Q: The target is ribonuclease P protein component 4 from Cuniculiplasma.

Target sequence: MKPNKNETRNVALKRIDYLYNLMNSESVVPKSEIVKQIEKLSVRFDITLSKNIKRSYCKNCKYPYEHNYRLRIKKGKVLVTCLNCNNIRRFDISH

Starting nanobody, numbered sequentially like the target: DVQLVESGGGLVQPGGSLRLSCAASESIAGIFLMAWYRQGPGEQRELVAVISTSGIANYADSVKGRFTISRDNAKNMVYLLMSNLRPEDTAVYYCNRVVDAPWGQGTQVTVSS

Predicted starting complex, target first:
Amino acid sequence: MKPNKNETRNVALKRIDYLYNLMNSESVVPKSEIVKQIEKLSVRFDITLSKNIKRSYCKNCKYPYEHNYRLRIKKGKVLVTCLNCNNIRRFDISH
Amino acid sequence: DVQLVESGGGLVQPGGSLRLSCAASESIAGIFLMAWYRQGPGEQRELVAVISTSGIANYADSVKGRFTISRDNAKNMVYLLMSNLRPEDTAVYYCNRVVDAPWGQGTQVTVSS
Repeated sequence: MKPNKNETRNVALKRIDYLYNLMNSESVVPKSEIVKQIEKLSVRFDITLSKNIKRSYCKNCKYPYEHNYRLRIKKGKVLVTCLNCNNIRRFDISH
Repeated sequence: DVQLVESGGGLVQPGGSLRLSCAASESIAGIFLMAWYRQGPGEQRELVAVISTSGIANYADSVKGRFTISRDNAKNMVYLLMSNLRPEDTAVYYCNRVVDAPWGQGTQVTVSS
């Protein structure tokens, strides 16, 4: 019997969690490829990624931030500049 | 949701130092940005310092050179070392993830002669 859609979605959720842990560990796999795989699973199975996952990498070039970014505080906001592609991402504070 | 408990506040004279602590209920190793905020009497909460998972940090201009943010992923702790305190630093200090709605109770810092 083939797994139903909910069962394959649950497998995808476990795979995303595994990939996220791999992204945050020492790995020989290119981490931008890990990020792209996470996003592919998210889109294919209609899974909303957690804020922790979504904020861990540059949205433009898909590289995990690791060490290749600059942090600034400007007008009460955190600005993250990706040093790989120079994209600037703004994080507003919660109210 | 992660639970965050701030501590280490108190009464201190101008020029003094304090170290604030923030204890997290779950691992912070995967939380990209942790921050300290403060709210003075009748004021809006403002961002004071931010630190990334890799230890890159930055500060609001008003505290640059006097405050140091750090994180200890093994202990699930975030710290704010405050030096050369001024009366203007009087506030309730809060720790949080950047862009995270749940706030702790904070820890009061009062700088008074």

A: All structures and binding outcomes here are computational estimates, and none has been measured.

Q: The first candidate swaps Gly30Ala, Leu33Asn and Asp100Glu in the nanobody. On the target, Gly30 hydrogen-bonds to Tyr20 and Asp100 to Ser94, both through backbone, while Leu33 rests against Leu71 and Phe91. What happens?

A: It comes out far behind the starting design in the prediction, with no reliable placement on the target. Polar asparagine may suit that hydrophobic patch poorly.

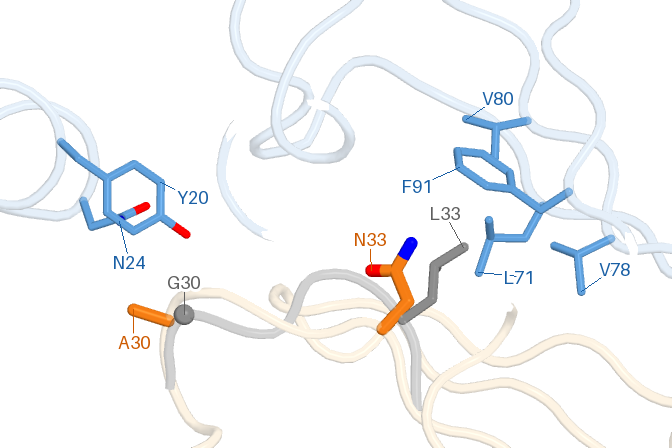
Leu33Asn and Gly30Ala are overlaid on the earlier pose near target Tyr20, Leu71 and Phe91, with old side chains gray, new ones orange and target residues blue. Throughout, dashed lines are the polar contacts of just the one model drawn; the text counts only contacts that most of the models share.

Q: What about Ile31Asn and Val98Asp? Ile31 grazes the target's Asn52; Val98 meets its Val78 and Phe91 and has a backbone hydrogen bond to its Arg55.

A: This comes out ahead in the prediction and becomes the baseline for further swaps. Asn31 hydrogen-bonds to Asn52, and Asp98 keeps the backbone bond while adding a salt bridge to Arg55. Pairing opposite charges plausibly helps, though neither swap is isolated.

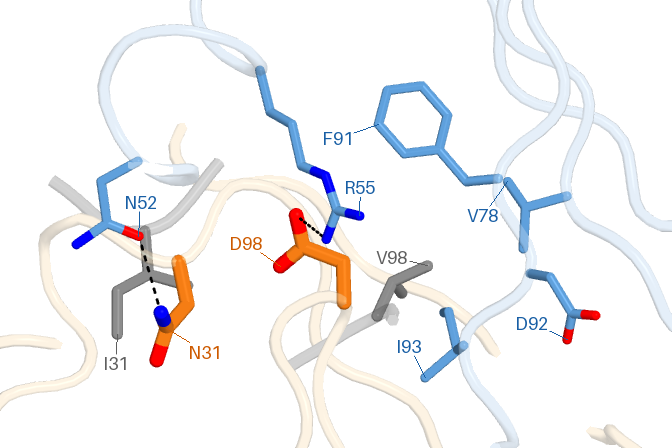
Val98Asp and Ile31Asn appear with target Asn52, Arg55 and Phe91.

Q: Next are Ile51Met, Ile56Thr and Arg97Tyr. Ile56 lies against the target's His67, Tyr69 and Leu71, while Ile51 skims Leu71 and Arg97 skims Ile93.

A: The prediction puts it far behind. Thr56 retains only Leu71, Met51 has no consistent contact, and Tyr97 stays peripheral. Smaller, polar threonine probably covers Tyr69 less well.

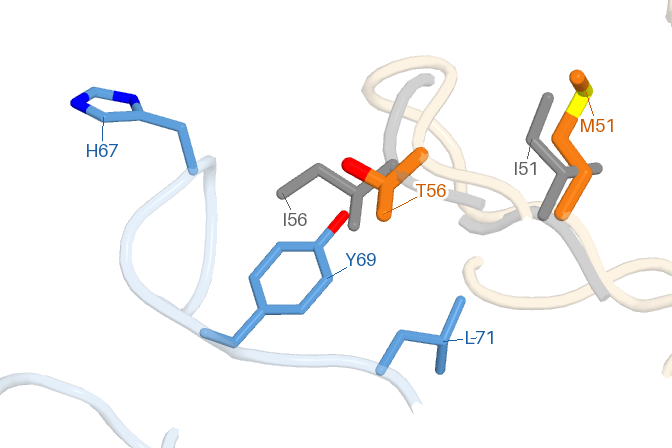
Ile56Thr and Ile51Met sit beside target His67, Tyr69 and Leu71.

Q: And Asn31Tyr, Asp98Glu and Asp100Tyr? Asn31 bonds to target Asn52, Asp98 pairs with Arg55, and Asp100 now bonds to His95.

A: It comes out level, so the baseline stays. Tyr31 only brushes Asn52 and Tyr100 leans on His95. Glu98 preserves the salt bridge, suggesting either acid can serve.

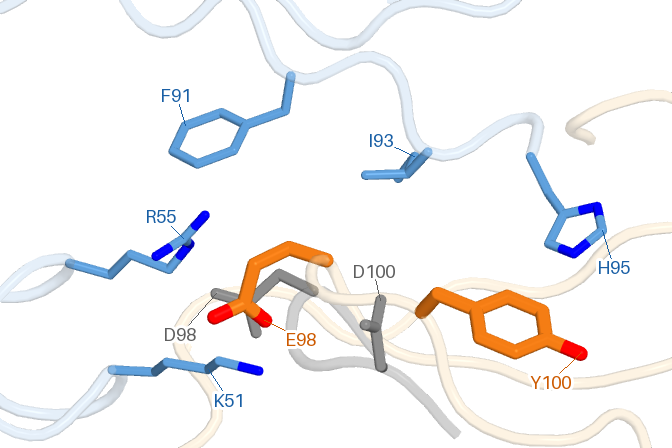
Asp98Glu and Asp100Tyr are shown with target Arg55, Phe91 and His95.

Q: How do Gly30Asp, Ile51Phe and Val99Leu fare? Gly30 and Ile51 lightly touch target Asn52 and Leu71 respectively, and Val99 meets Lys51.

A: They come out far behind in the prediction. No dependable pose emerges, so contacts cannot explain why.

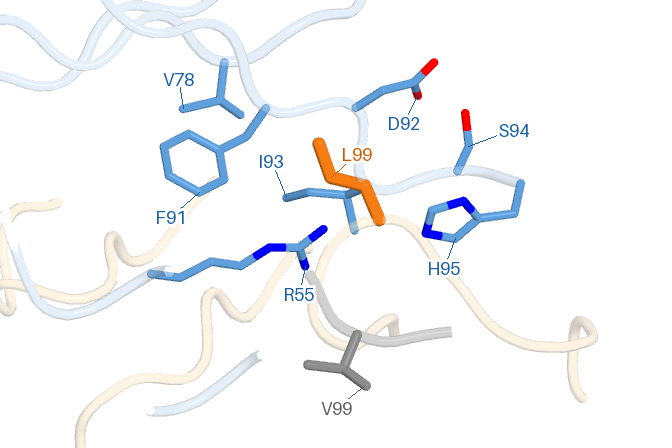
Val99Leu is overlaid on the earlier pose near target Arg55, Phe91 and Asp92.

Q: Consider Phe32Met, Ala35Lys and Asn58Ser. Phe32 nestles among target Tyr65, Tyr69, Val80 and Phe91; Ala35 touches Ile93; Asn58 bonds to Leu71's backbone.

A: This candidate falls far behind in the prediction. Met32 loses Val80 but reaches Arg55, and Ser58 bonds to the Leu71 and Ile73 backbones. Lys35 puts a charge against hydrophobic Ile93, a plausible cost.

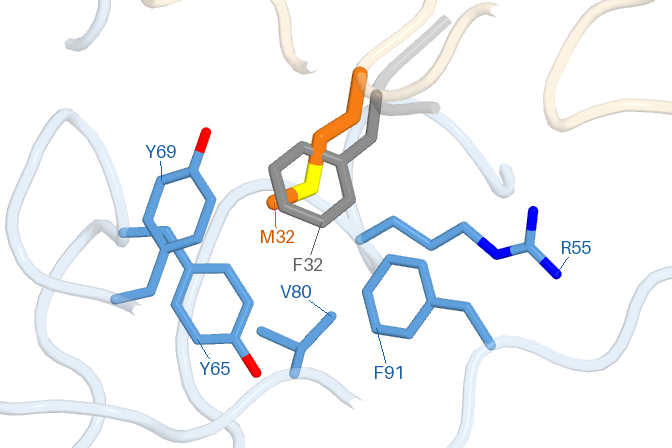
Phe32Met appears among target Arg55, Tyr65, Tyr69, Val80 and Phe91.

Q: What of Val50Tyr, Asn96Trp and Asp100Ser? Val50 fits against target Leu71, Ile73 and Val78, Asn96 grazes Ile93, and Asp100 bonds to His95.

A: The prediction leaves it far behind, with an uncertain placement. Tyrosine may be too large for the space valine fills.

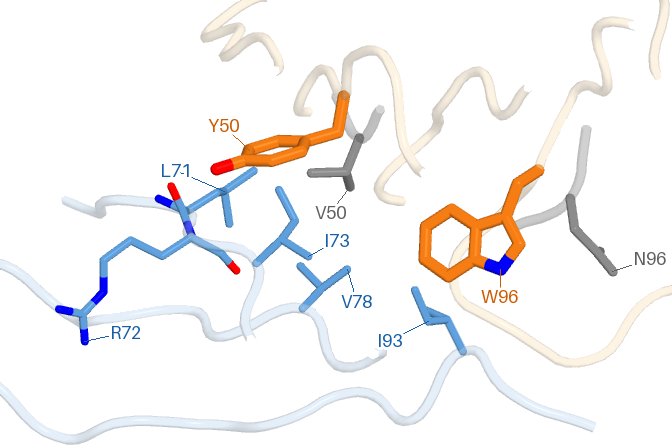
Val50Tyr and Asn96Trp are shown near target Leu71, Ile73, Val78 and Ile93.

Q: Now Phe32Leu, Leu33Ala and Ile51Val. Phe32 occupies the target's tyrosine-lined patch, Leu33 spans its Leu71, Val78, Phe91 and Ile93, and Ile51 skims Leu71.

A: The predicted result is about level, and the baseline stands. Ala33 keeps only Leu71 and Val51 stays marginal. Leu32 holds both tyrosines and Phe91 and adds a backbone bond to Tyr69. New contacts, including binder Thr53 with target His67, may compensate.

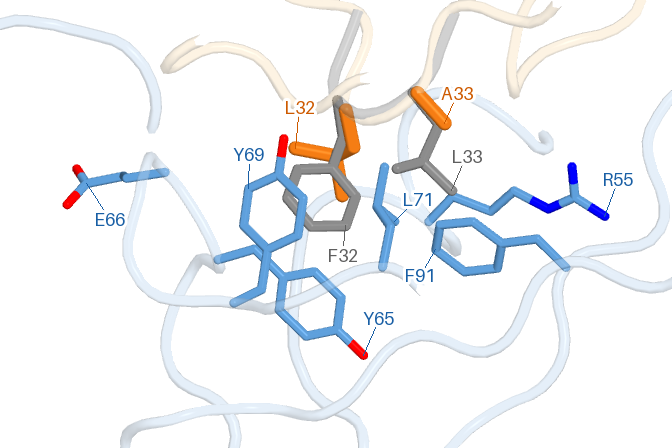
Phe32Leu and Leu33Ala appear with target Tyr65, Tyr69, Leu71 and Phe91, the old binder overlaid on the new pose.

Q: And Leu33Met, Ser52Phe and Asp98Trp? Leu33 covers the target's hydrophobic strands, Ser52 hydrogen-bonds to its Tyr69, and Asp98 pairs with its Arg55.

A: They come out far behind, without a trustworthy predicted pose. Bulky rings replacing small polar groups could both crowd the interface and remove its bonds.

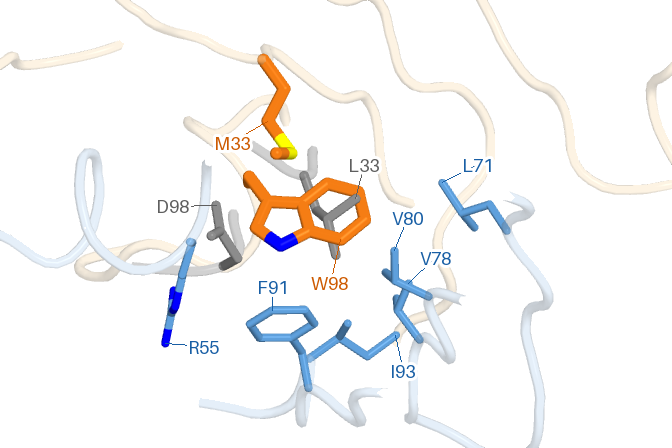
Asp98Trp and Leu33Met are shown near target Arg55, Leu71 and Phe91.

Q: What follows from Gly30Arg, Val99Ile and Asp100Phe? The old residues graze target Asn52, touch Lys51 and bond to His95, respectively.

A: The candidate lands far behind in the prediction. Arg30 reaches Tyr20, Asn21 and Asn52, Ile99 adds Asn52, and Phe100 rests on His95. These gains don't explain the drop, though Asp98 sits less snugly against Arg55.

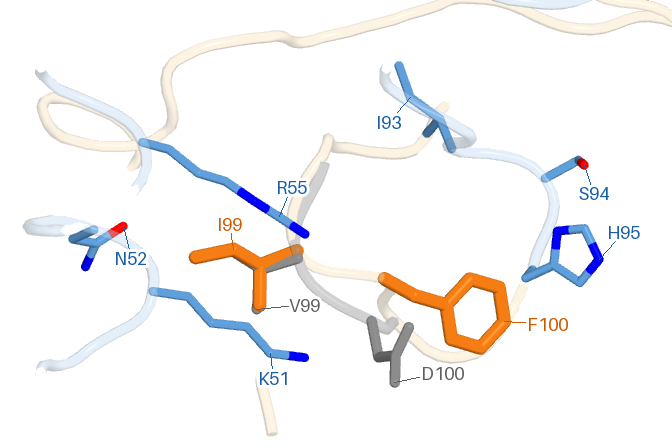
Val99Ile and Asp100Phe appear beside target Lys51, Asn52 and His95.

Q: Take Phe32Leu with Ser54Gly. Phe32 sits among the target's aromatics and Val80; Ser54 touches His67 and bonds to Tyr69 and Glu66's backbone.

A: It comes out behind in the prediction. Leu32 loses Tyr69 and Val80 while gaining Arg55, and Gly54 loses the hydrogen bonds. Since Phe32Leu was tolerated in other company, the missing hydroxyl is the likelier cause.

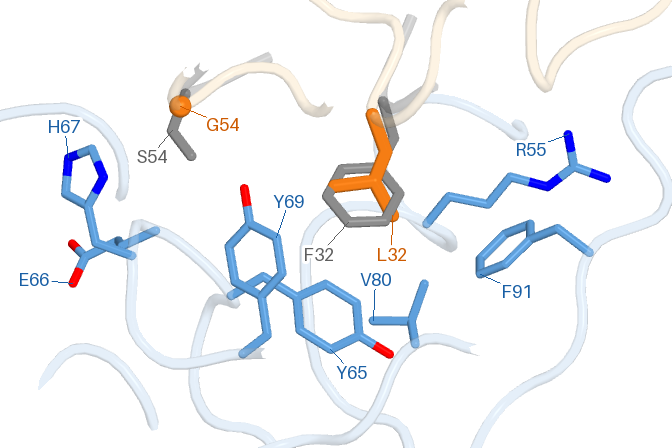
Phe32Leu and Ser54Gly are shown with target Tyr65, Glu66, His67 and Tyr69.

Q: How about Asn96Arg and Asp100Lys? Asn96 hardly reaches target Ile93, and Asp100 bonds to His95.

A: The prediction shows little change, so neither is kept. Arg96 bonds to the Ile93 and His95 backbones, and Lys100 lies against His95. Losing binder Asn31's bond to target Asn52 may offset the gain.

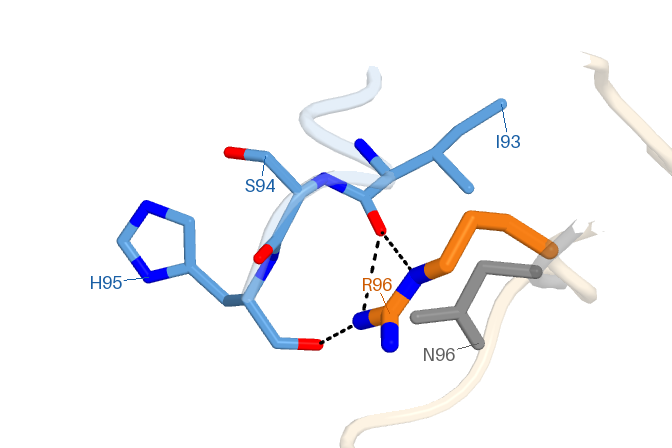
Asn96Arg appears beside target Ile93, Ser94 and His95.

Q: Next come Asn31Ile, Asn58Asp and Val99Ser. Asn31 bonds to target Asn52, Asn58 bonds to Leu71's backbone, and Val99 touches Lys51.

A: This comes out ahead in the prediction, and all three enter the baseline. Ile31 only brushes Asn52, which binder Arg97 now hydrogen-bonds instead, and Ser99 still meets Lys51. Asp58 bonds to Ile73's backbone and lies against Leu71 and Arg72, whose positive charge may favor an acid. The credit cannot be divided.

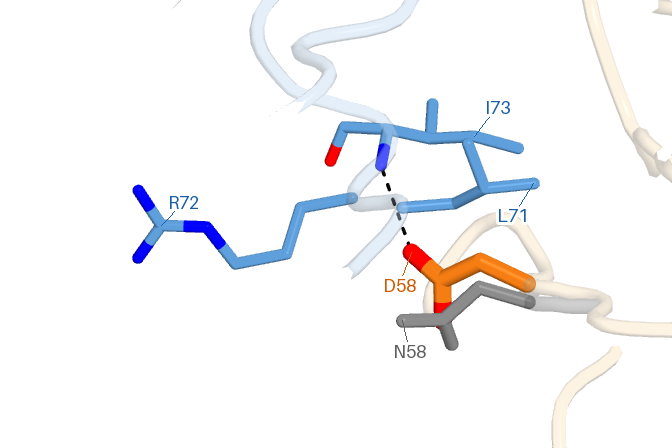
Asn58Asp is shown with target Leu71, Arg72 and Ile73.

Q: And Ser52Ala, Ser54Ile and Ile56Leu? Both serines hydrogen-bond to target Tyr69, Ser54 also engages Glu66 and His67, and Ile56 covers Tyr69 and Leu71.

A: Here the prediction puts the candidate behind. All three still touch Tyr69, but the hydrogen bonds vanish and Leu56 loses Leu71. Nonpolar contact apparently cannot replace those hydroxyls.

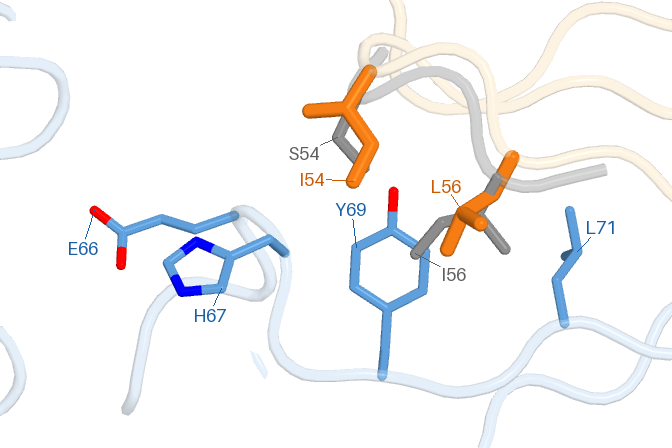
Ser54Ile and Ile56Leu appear near target Glu66, His67, Tyr69 and Leu71.

Q: What about Leu33Trp, Asn96Arg and Asp100Lys? Leu33 contacts target Leu71, Val78 and Phe91, Asn96 has no consistent partner, and Asp100 skims Lys51 and His95.

A: It comes out ahead in the prediction and becomes the baseline. Trp33 spans Val78, Phe91 and Ile93, Arg96 bonds to Ile93's backbone, and Lys100 rests against Ile93. The latter two swaps were neutral on the previous baseline, which tentatively points to tryptophan's broad ring suiting this hydrophobic surface.

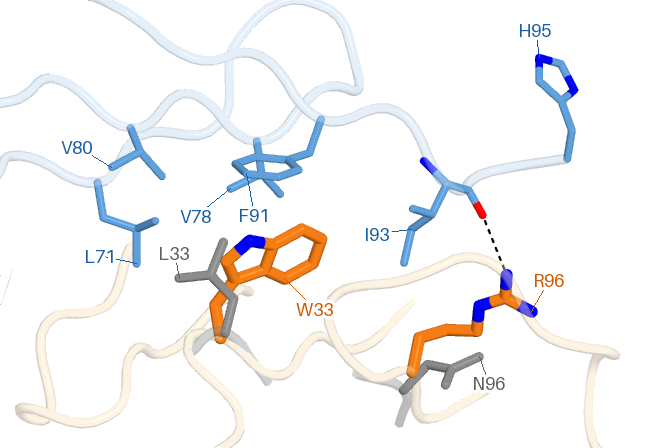
Leu33Trp and Asn96Arg are shown with target Val78, Phe91 and Ile93.

Q: Then Gly30Leu, Trp33Val and Ser54Tyr? Gly30 grazes target Tyr20 and Asn52, Trp33 covers Val78, Phe91 and Ile93, and Ser54 bonds to Tyr69.

A: They come out far behind in the prediction. Leu30 meets Asn52 and Tyr54 lies along Glu66, His67 and Tyr69, but without the hydrogen bond. Val33 scarcely reaches the hydrophobic surface. Both losses may contribute.

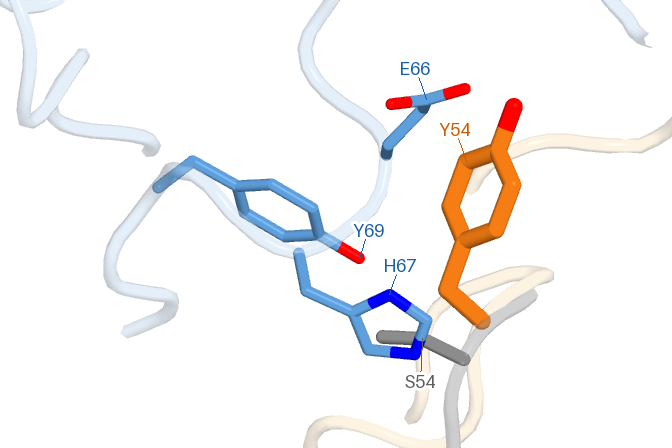
Ser54Tyr appears beside target Glu66, His67 and Tyr69.

Q: Consider Gly30Ser, Thr53Arg and Arg96Glu. Gly30 skims target Tyr20 and Asn52, Thr53 skims Tyr69, and Arg96 bonds to Ile93's backbone.

A: The prediction is roughly level, leaving the baseline unchanged. Ser30 makes backbone bonds to Tyr20 and Asn52, Arg53 reaches Asn24, and Glu96 meets Ser94. Binder Phe32 leaves target Arg55, Tyr69 and Val80 for Asn52 and Ser56, so gains and losses may cancel.

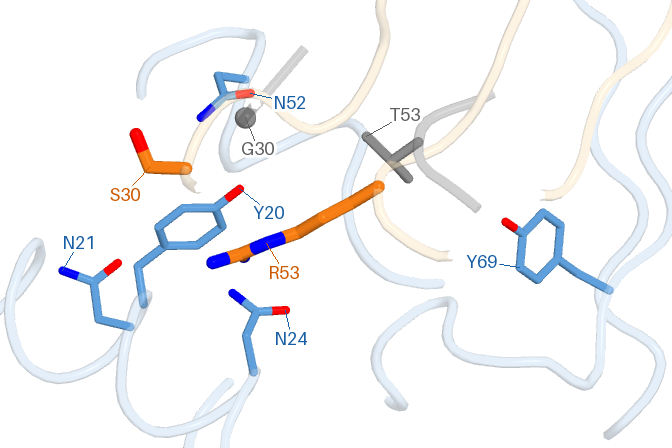
Gly30Ser and Thr53Arg are shown with target Tyr20, Asn24, Asn52 and Tyr69.

Q: How do Gly30Asn, Ser52Gly and Asp98Gly do? Gly30 lies near target Tyr20, Ser52 bonds to Tyr69, and Asp98 rests against Arg55 with a backbone bond.

A: This candidate comes out far behind in the prediction. Asn30 meets Tyr20, but the glycines all but release Tyr69 and Arg55. Neighboring backbone picks up bonds to Tyr69, yet the missing side chains and added flexibility probably outweigh that.

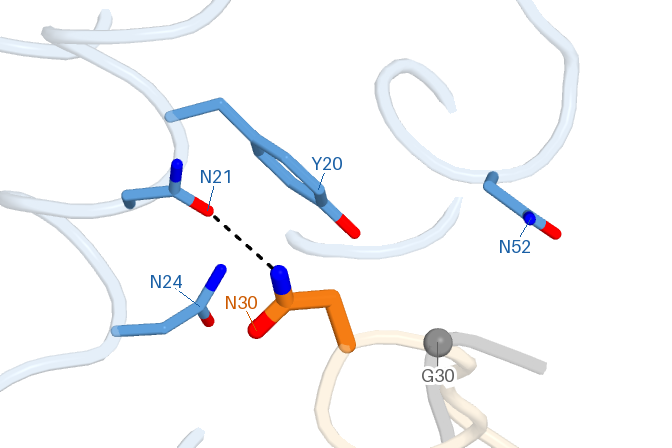
Gly30Asn appears near target Tyr20, Asn21, Asn24 and Asn52.

Q: And Trp33Met, Thr53Leu and Asp58Gln? Trp33 covers target Val78, Phe91 and Ile93, Thr53 grazes Tyr69, and Asp58 touches Arg72 and bonds to Ile73's backbone.

A: It comes out behind in the prediction. Met33 touches only Leu71 and Val78, Leu53 remains marginal, and Gln58 bonds to Leu71's backbone instead. Losing the broad ring, or the charge beside Arg72, could explain it.

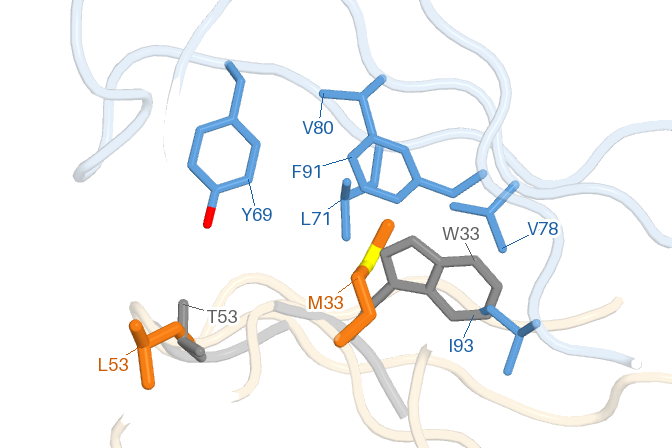
Trp33Met and Thr53Leu are shown with target Tyr69, Leu71, Val78 and Phe91.

Q: Which design is best overall?

A: The baseline carrying Leu33Trp, Asn58Asp, Asn96Arg, Val98Asp, Val99Ser and Asp100Lys comes out far ahead of the start, with a confidently predicted interface.

Its sequence: DVQLVESGGGLVQPGGSLRLSCAASESIAGIFWMAWYRQGPGEQRELVAVISTSGIADYADSVKGRFTISRDNAKNMVYLLMSNLRPEDTAVYYCRRDSKAPWGQGTQVTVSS

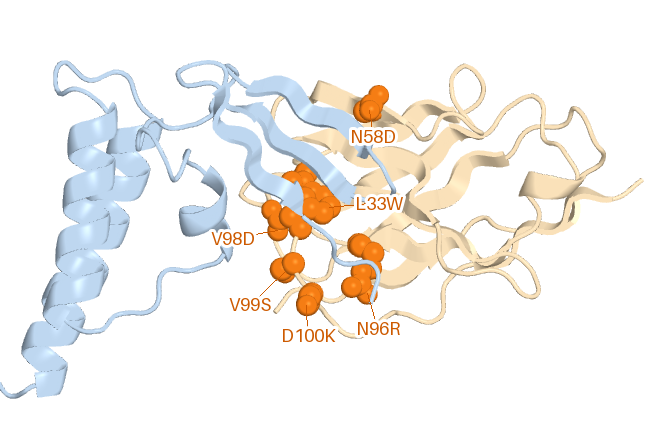
The final complex shows the target in pale blue, the binder in pale orange and side chains changed from the start as orange spheres.

Q: What does this target want from a binder?

A: The predictions favor hydrophobic cover for the target's strands: Trp33 over Val78, Phe91 and Ile93, compact Val50 against Leu71, Ile73 and Val78, and Ile56 over Tyr69 and Leu71. Phe32 fits among target Arg55, Tyr65, Tyr69 and Val80, while framework Tyr37, Leu47 and Trp103 extend the contact.

They also favor small hydroxyls at binder positions 52 and 54 for target Tyr69, and acids at 58 and 98 beside target Arg72 and Arg55, although the final model shows no salt bridge at either. Binder Arg97 bonds to target Asn52; positions 31, 96 and 100 appear more tolerant.

The predictions disfavor losing those hydroxyls or the acid at 98, putting bulk at binder positions 50 or 52, placing a charge at 35, and replacing Gly30 with anything tried except serine. Because the swaps come in groups, each of these preferences remains an inference.